Target, the catalytic region of a bacterial integrase: MARCTVERLMRSQGWQGVRRGKRQKTTIADQQQPCPQDLVQRDFRAERPNQLWVADFTYVSTWEGWTYVAFIIDVFSRRIVGWQTSTTMHTDFVLDALEQAIHSRRPGQGLTHHSDRGSQYLSIRYSERLEEAGIAASVGSKGDSYDNALAETVNGLYKAEVIHHRGPWKNRTSVEWATLEWVHWYNTDRLYGPLGYISPAEAEENYYAQLKLSTSKAA

Starting design, a 63-residue minibinder: QNSSNDPSLIYIARLFGMLARALASPDVDEERVERGTKIILYEIREQGAEQLIEELIEILERR

Modelled complex:
Amino acid sequence: MARCTVERLMRSQGWQGVRRGKRQKTTIADQQQPCPQDLVQRDFRAERPNQLWVADFTYVSTWEGWTYVAFIIDVFSRRIVGWQTSTTMHTDFVLDALEQAIHSRRPGQGLTHHSDRGSQYLSIRYSERLEEAGIAASVGSKGDSYDNALAETVNGLYKAEVIHHRGPWKNRTSVEWATLEWVHWYNTDRLYGPLGYISPAEAEENYYAQLKLSTSKAA
Amino acid sequence: QNSSNDPSLIYIARLFGMLARALASPDVDEERVERGTKIILYEIREQGAEQLIEELIEILERR
Repeated sequence: MARCTVERLMRSQGWQGVRRGKRQKTTIADQQQPCPQDLVQRDFRAERPNQLWVADFTYVSTWEGWTYVAFIIDVFSRRIVGWQTSTTMHTDFVLDALEQAIHSRRPGQGLTHHSDRGSQYLSIRYSERLEEAGIAASVGSKGDSYDNALAETVNGLYKAEVIHHRGPWKNRTSVEWATLEWVHWYNTDRLYGPLGYISPAEAEENYYAQLKLSTSKAA
Repeated sequence: QNSSNDPSLIYIARLFGMLARALASPDVDEERVERGTKIILYEIREQGAEQLIEELIEILERR
């Protein structure tokens, strides 16, 4: 009984991977798609959770080769709302991070997703998923290092606090487990100076508590 | 966020996949996997899939 349950779940994950592999032949065509406008224009401020997300990925050297790590960050709280590791730079891993973010956050209207001009973020599949979710796509200017500064800061913290501290890395699996642990700690326990020395999770809790007080006062 | 929510099975399957791979190949850092398992169970509960936790526990205890 329990083994059948695990096998069912494993087939579900493998079935998802097969679907993603089928799209391989259309990757080059993504270069011909219109580039989304820069809806942020260096104004990386947000007044509420799920108003602006930024996405980027970085890479890690392991004994078995490169591992790529994607992050999606909520600009208001600095919370990491999606992540994924991969041994390839195909669109699948950034799309997995996006699915995690959409599923866990269930954003309403008014969300903008910002990235640089990485081919993964400009792909047809990524663009269609944002549109399906009602999320406005925003892409920074080519070569503008300021466009994605928050995501690059998070990449830097990740490398300093995980990769540099705990190397060398055997493979993607080792990185994946460390990343799971770090993301949880970063979101729930790490004190973040720009937020007033509270965690990203606490920043969101404070926002929703204030929202409830405002609603209760109005009633 | 109500009970009619349809959470993505992709993320849940990823979390179970990490656990399944650890069970099949004990080459990973056991202490990190143990700490990470607690996080995975927390995440599954937050996703509203806590009924699957009891199934997972039984699988982990089966010999």

The site combines a hydrophobic patch, target W177 and L180, with polar target residues including Q84, Q100, H103, E176 and E181. The starting binder covers it with the first two of its three helices. Every structure and binding effect here is computed, and none is measured. Each variant is made from, and compared with, the best design so far, called the reference.

R14->T leaves the binder's predicted hold on the target looser. In helix 1, the arginine hydrogen-bonds to the backbone of target W83 and to target Q84, which it also lies against. Threonine only grazes Q84, and binder Y11 loses its hydrogen bond to target Q100 as the pose moves. The new side chain is probably too short for this spot.

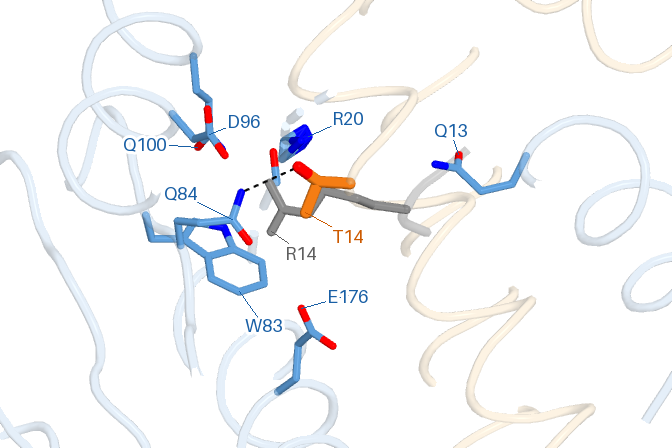
R14->T, with the old side chain in gray, the new one in orange and target residues, including W83, Q84 and Q100, in blue. Here and below, any dashes link polar atoms that lie close in one sampled model; the text goes by what most predictions agree on, which may be fewer bonds.

Modeling suggests that R35->K/I39->W costs the binder a great deal of affinity. In the reference's helix 2, R35 forms a salt bridge with target E181, while I39 nestles against target L180, E181 and H184. The variant cannot be placed reliably on the target. A bulky tryptophan may not fit where isoleucine did, though the effects of the two changes cannot be separated.

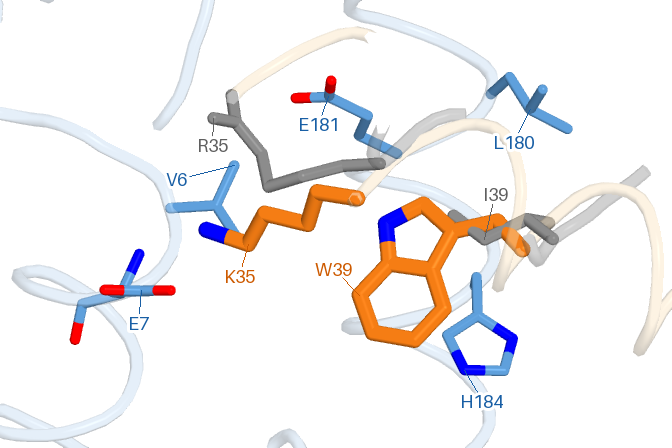
R35->K/I39->W, with target residues including L180, E181 and H184.

Computed against the reference, N5->Q is flat for binding. This loop asparagine only brushes target R106, and glutamine finds no lasting partner, so there seems to be little at stake here. The starting design remains the reference.

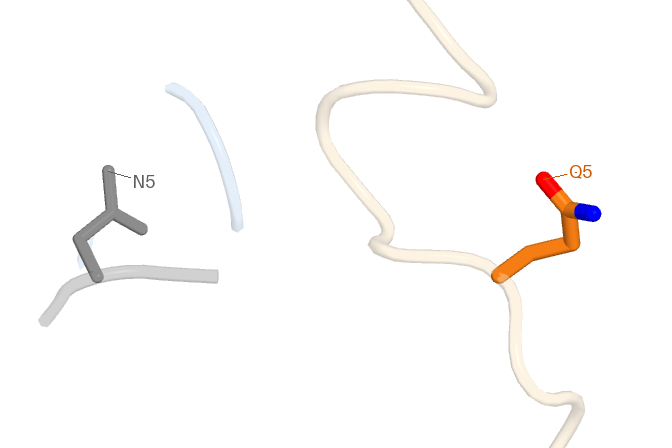
N5->Q, with the old binder overlaid on the new pose and no target residue near enough to draw.

With I39->D, predicted binding comes out far weaker, and no trustworthy pose emerges. This time position 39 changes alone. Aspartate would take away the hydrophobic contact with target L180 and put a negative charge beside target E181, a likely double penalty.

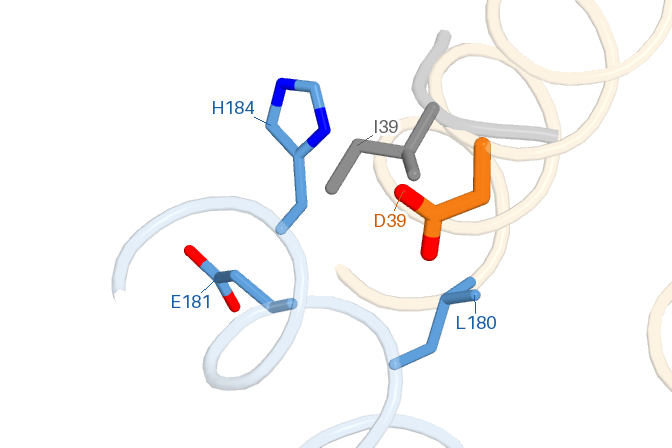
I39->D, laid onto the earlier design's pose beside target L180, E181 and H184.

Q47->D leaves the modeled hold about as it was. The helix 2 glutamine both rests against target H103 and hydrogen-bonds to it. Aspartate keeps a hydrogen bond, and binder Y11 picks up contact with that histidine in the shifted pose, which may make up for the lost packing.

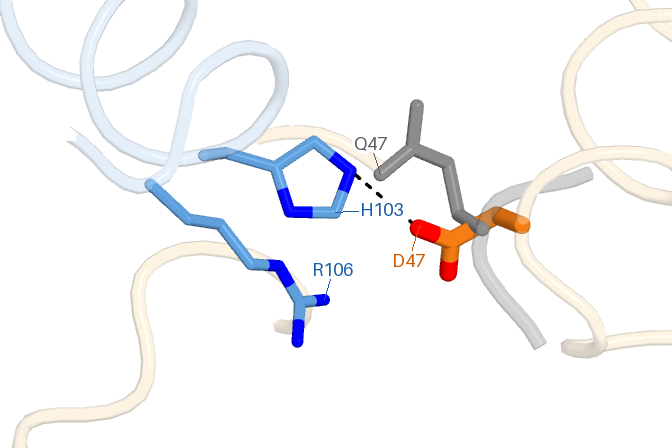
Q47->D near target H103 and R106, with the old binder overlaid on the new pose.

Modeling suggests that the binder gains affinity upon D27->E. In the loop between helices 1 and 2, aspartate hardly reaches target K170. Glutamate carries the same charge on a side chain one carbon longer and settles against the lysine, so reach is the likely benefit. Binder A22 also comes to rest on target W177. This variant becomes the reference.

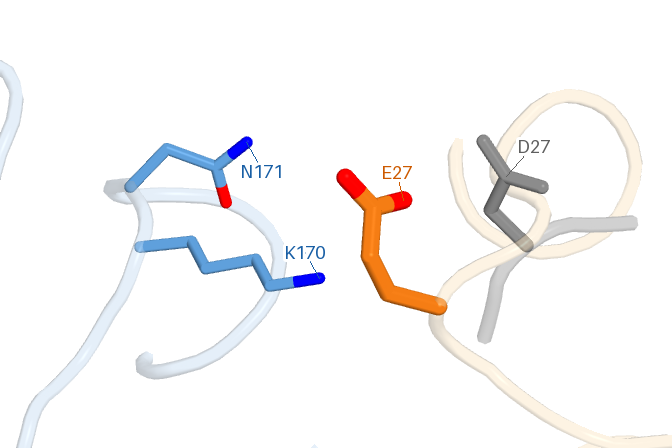
D27->E near target K170 and N171, with the old binder overlaid on the new pose.

The computed effect of Y11->R/E55->D is strongly negative for binding. The helix 1 tyrosine lies against target Q100 and hydrogen-bonds to it, whereas arginine scarcely meets it. Binder R14 also loses its contacts with target W83 and Q84. Position 55, in helix 3, has no stable contact in either form, making the lost tyrosine the likelier cause.

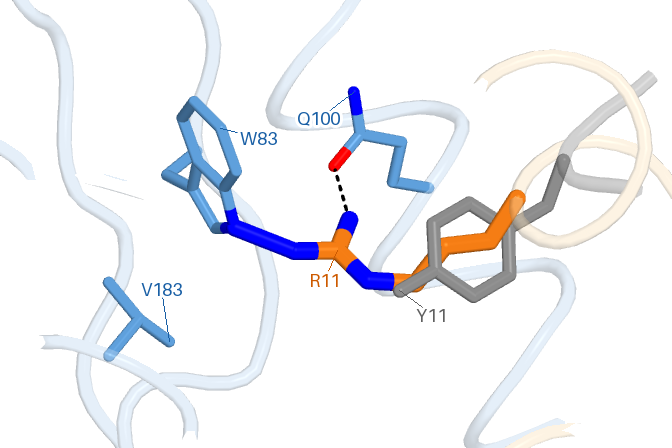
Y11->R near target W83, Q100 and V183, with the old binder overlaid on the new pose.

With N5->W/R14->T, binding is predicted to be weaker than for the reference. The loop tryptophan finds nothing to hold. Threonine does hydrogen-bond to target Q84 here, but lacks arginine's bond to the backbone of target W83. The result agrees with R14->T alone and suggests that a short polar side chain is a poor substitute.

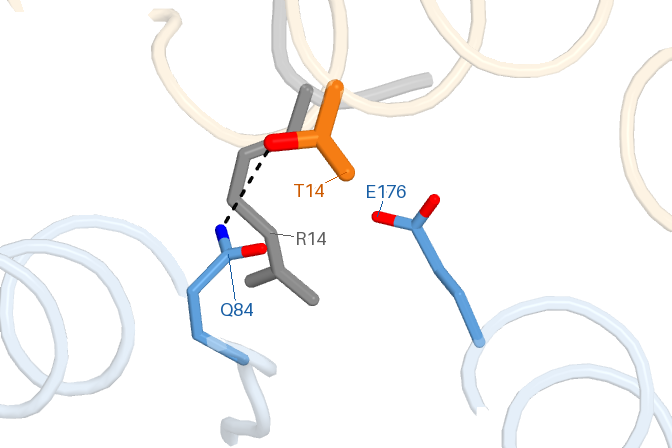
R14->T near target Q84 and E176, with the old binder overlaid on the new pose.

R62->Q leaves the predicted grip essentially unchanged. Near the end of helix 3, arginine has no regular partner, while glutamine hydrogen-bonds to target R3. Helix 1 also picks up packing against target V6, L9 and Q13. The contacts do not explain why these additions bring no gain.

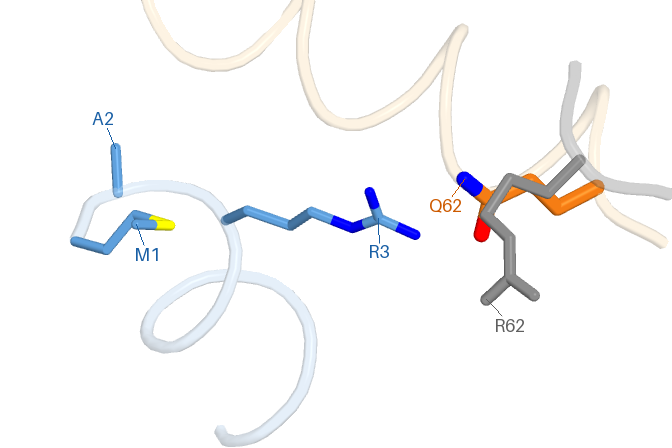
R62->Q beside target M1, A2 and R3.

Modeling suggests that the binder retains its affinity upon L52->F/I59->W, both in helix 3. Position 52 makes no sustained contact before or after, and tryptophan gives up the contact that I59 had with target V6. The larger rings appear to add nothing, and that contact seems dispensable.

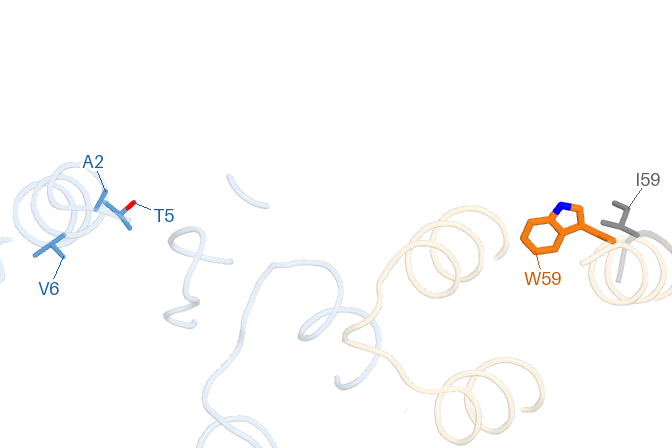
I59->W beside target A2, T5 and V6.

Computed against the reference, Y11->I is negative for binding. Isoleucine has neither the ring nor the hydroxyl of tyrosine, and both the packing and the hydrogen bond with target Q100 disappear. Binder R14 again comes away from target Q84, so the tyrosine may also help to seat its neighbor on helix 1.

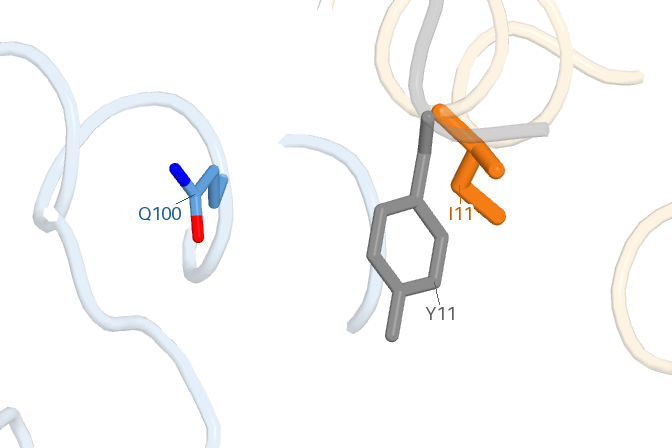
Y11->I with target Q100.

With L19->G/R21->K, modeled binding comes out much weaker. In helix 1, lysine loses the salt bridge that R21 made with target E176, yet stays near the like charge of target R172. Position 19 only skims target W177 either way, but glycine tends to destabilize helices and could loosen the binder's core. Either change, or both, may be responsible.

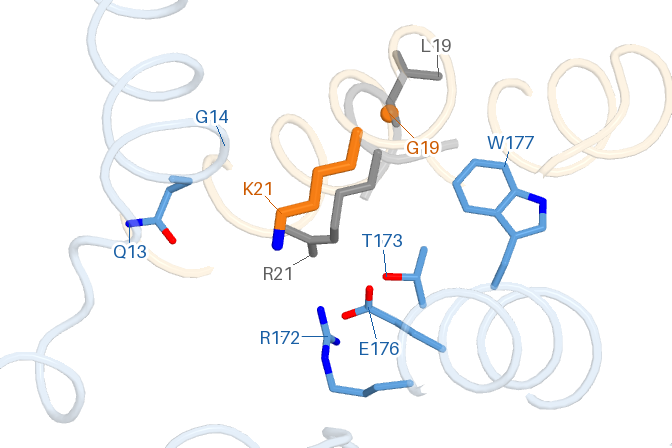
L19->G/R21->K, with target residues including R172, E176 and W177.

V33->I tightens the binder's predicted hold. Both side chains sit in helix 2 and make only glancing contact with target W177, so the contacts offer no clear explanation. The pose shifts, and the extra carbon may alter how the helix sits. I33 joins E27 in the reference.

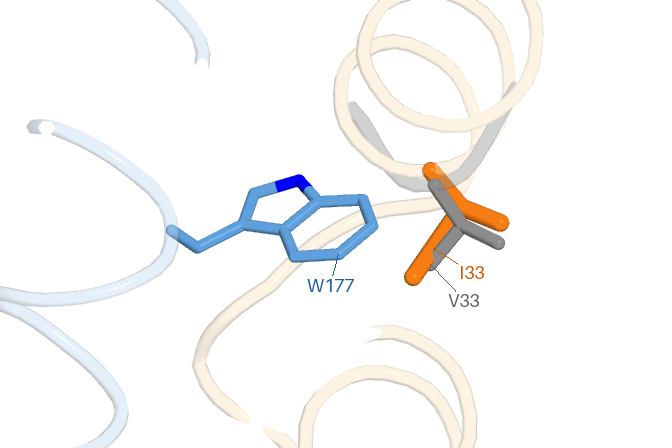
V33->I beside target W177.

Modeling suggests that affinity holds steady upon S8->T. Early in helix 1, serine rests on target H103, while threonine merely brushes target R106. In the shifted pose, binder E34 forms a salt bridge with target R8 and binder T37 meets target L9, perhaps offsetting the loss. The change is not kept.

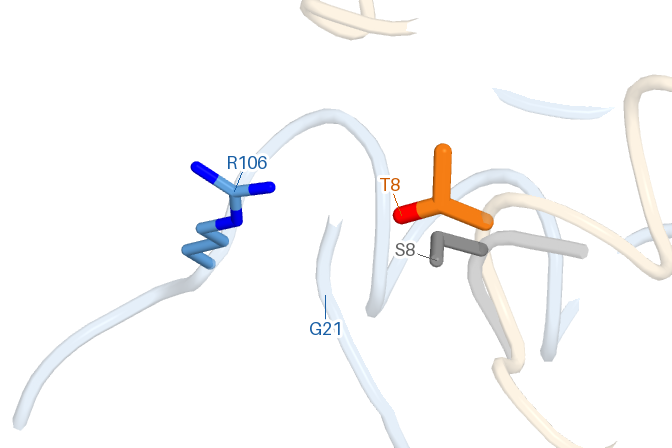
S8->T near target G21 and R106, with the old binder overlaid on the new pose.

The computed outcome of R35->L is flat. Leucine gives up the salt bridge with target E181 but lies against that residue instead, while binder R32 loses its packing with target W177. A positive charge at position 35 thus looks optional, which points toward I39->W as the trouble in the earlier pair.

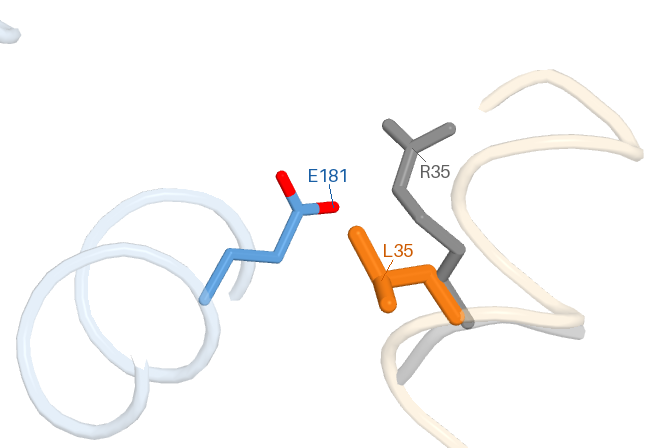
R35->L beside target E181, with the old binder overlaid on the new pose.

With E27->I/R32->Y, predicted binding comes out weaker. In the reference, binder E27 forms a salt bridge with target K170, and isoleucine loses that contact altogether. In helix 2, tyrosine rests on target W177 and E181 but cannot reproduce R32's salt bridge with the latter. Helix 1 also loses hydrogen bonds to target D96 and Q100. Lost charge pairing is a plausible cause, though neither change is tested alone.

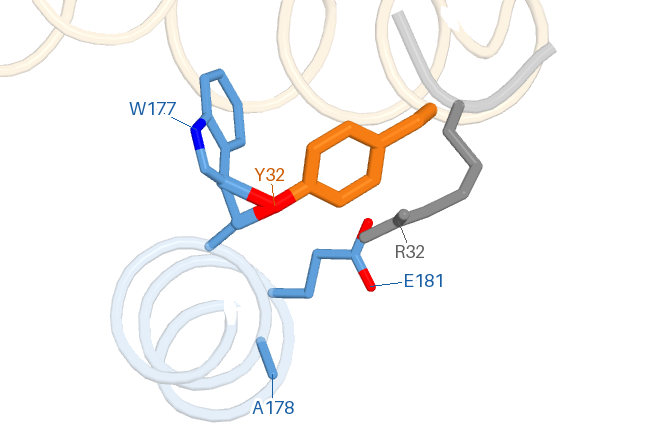
R32->Y near target W177, A178 and E181, with the old binder overlaid on the new pose.

T37->V/R45->K leaves the modeled hold tighter. Beforehand, these helix 2 positions do little at the interface: T37 grazes target W177 and R45 has no settled partner. Afterward, valine sits against target L9, lysine lies along target W15 and R19, and binder L41 meets target M10 and W15. As the pose moves, binder Y11 switches its hydrogen bond from target Q100 to W83, and binder I40 leaves target W177.

Valine swaps threonine's hydroxyl for a methyl group, which should suit a leucine neighbor, and lysine's hydrocarbon stem can rest on a tryptophan ring. Better coverage of this second hydrophobic patch probably explains the gain, but the credit belongs to the pair. Both changes enter the reference.

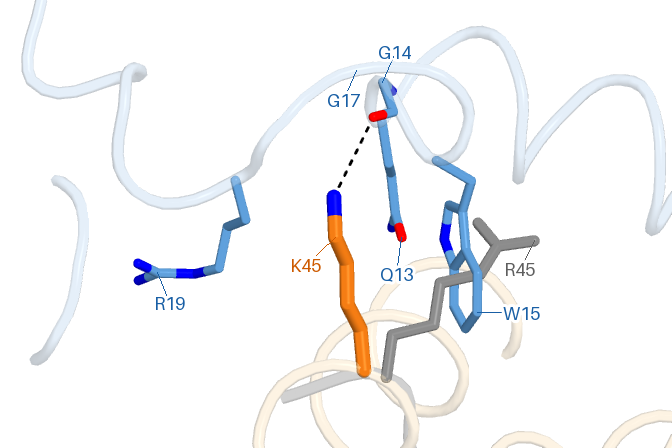
R45->K near target Q13, W15 and R19, with the old binder overlaid on the new pose.

Modeling suggests that the binder keeps about the same affinity upon I10->L. The helix 1 isoleucine leans on target H103, and leucine makes no persistent contact. As at positions 8 and 47, giving up packing with this histidine seems to cost little. The reference stays as it is.

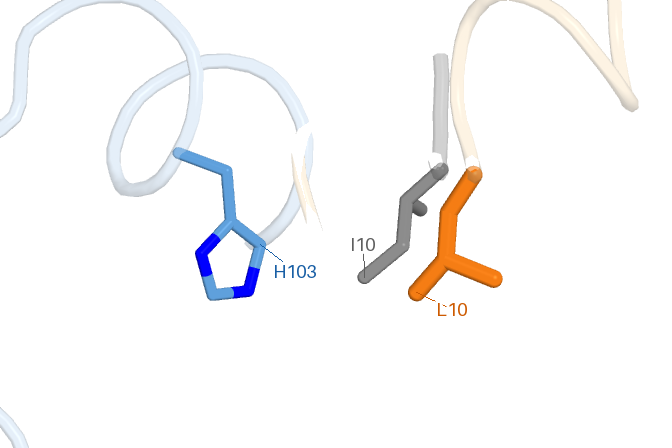
I10->L beside target H103.

The best design overall carries D27->E/V33->I/T37->V/R45->K. It is predicted to bind far better than the starting design, and its interface is modeled with confidence.

Final sequence: QNSSNDPSLIYIARLFGMLARALASPEVDEERIERGVKIILYEIKEQGAEQLIEELIEILERR

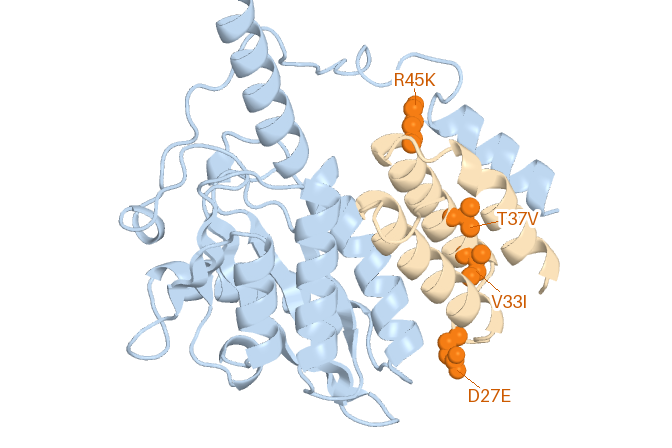
The whole final complex, with the target in pale blue, the binder in pale orange and the side chains that differ from the start as orange spheres.

Against this target, the predictions favor a hydrophobic center flanked by long polar side chains. Binder position 39 suits a medium-sized hydrophobic residue such as isoleucine against target L180, E181 and H184. In helix 1, Y11 and R14 supply the ring, reach and hydrogen bonds for target W83, Q84 and Q100. Charge pairing appears useful between binder E27 and target K170, and probably between binder R21 and R32 and target E176 and E181 respectively, although those arginines change only alongside other residues. Isoleucine is preferred to valine at binder position 33, and V37 with K45 extends helix 2's packing over target L9 and W15.

The same predictions argue against aspartate, and probably tryptophan, at binder position 39, against threonine at 14, and against trading away the tyrosine at 11. Glycine at 19 together with lysine at 21 is also best avoided. Binder positions 5, 8, 10, 35, 47, 52, 59 and 62 each tolerate a substitution with little computed effect on binding, so the target seems to ask less of them.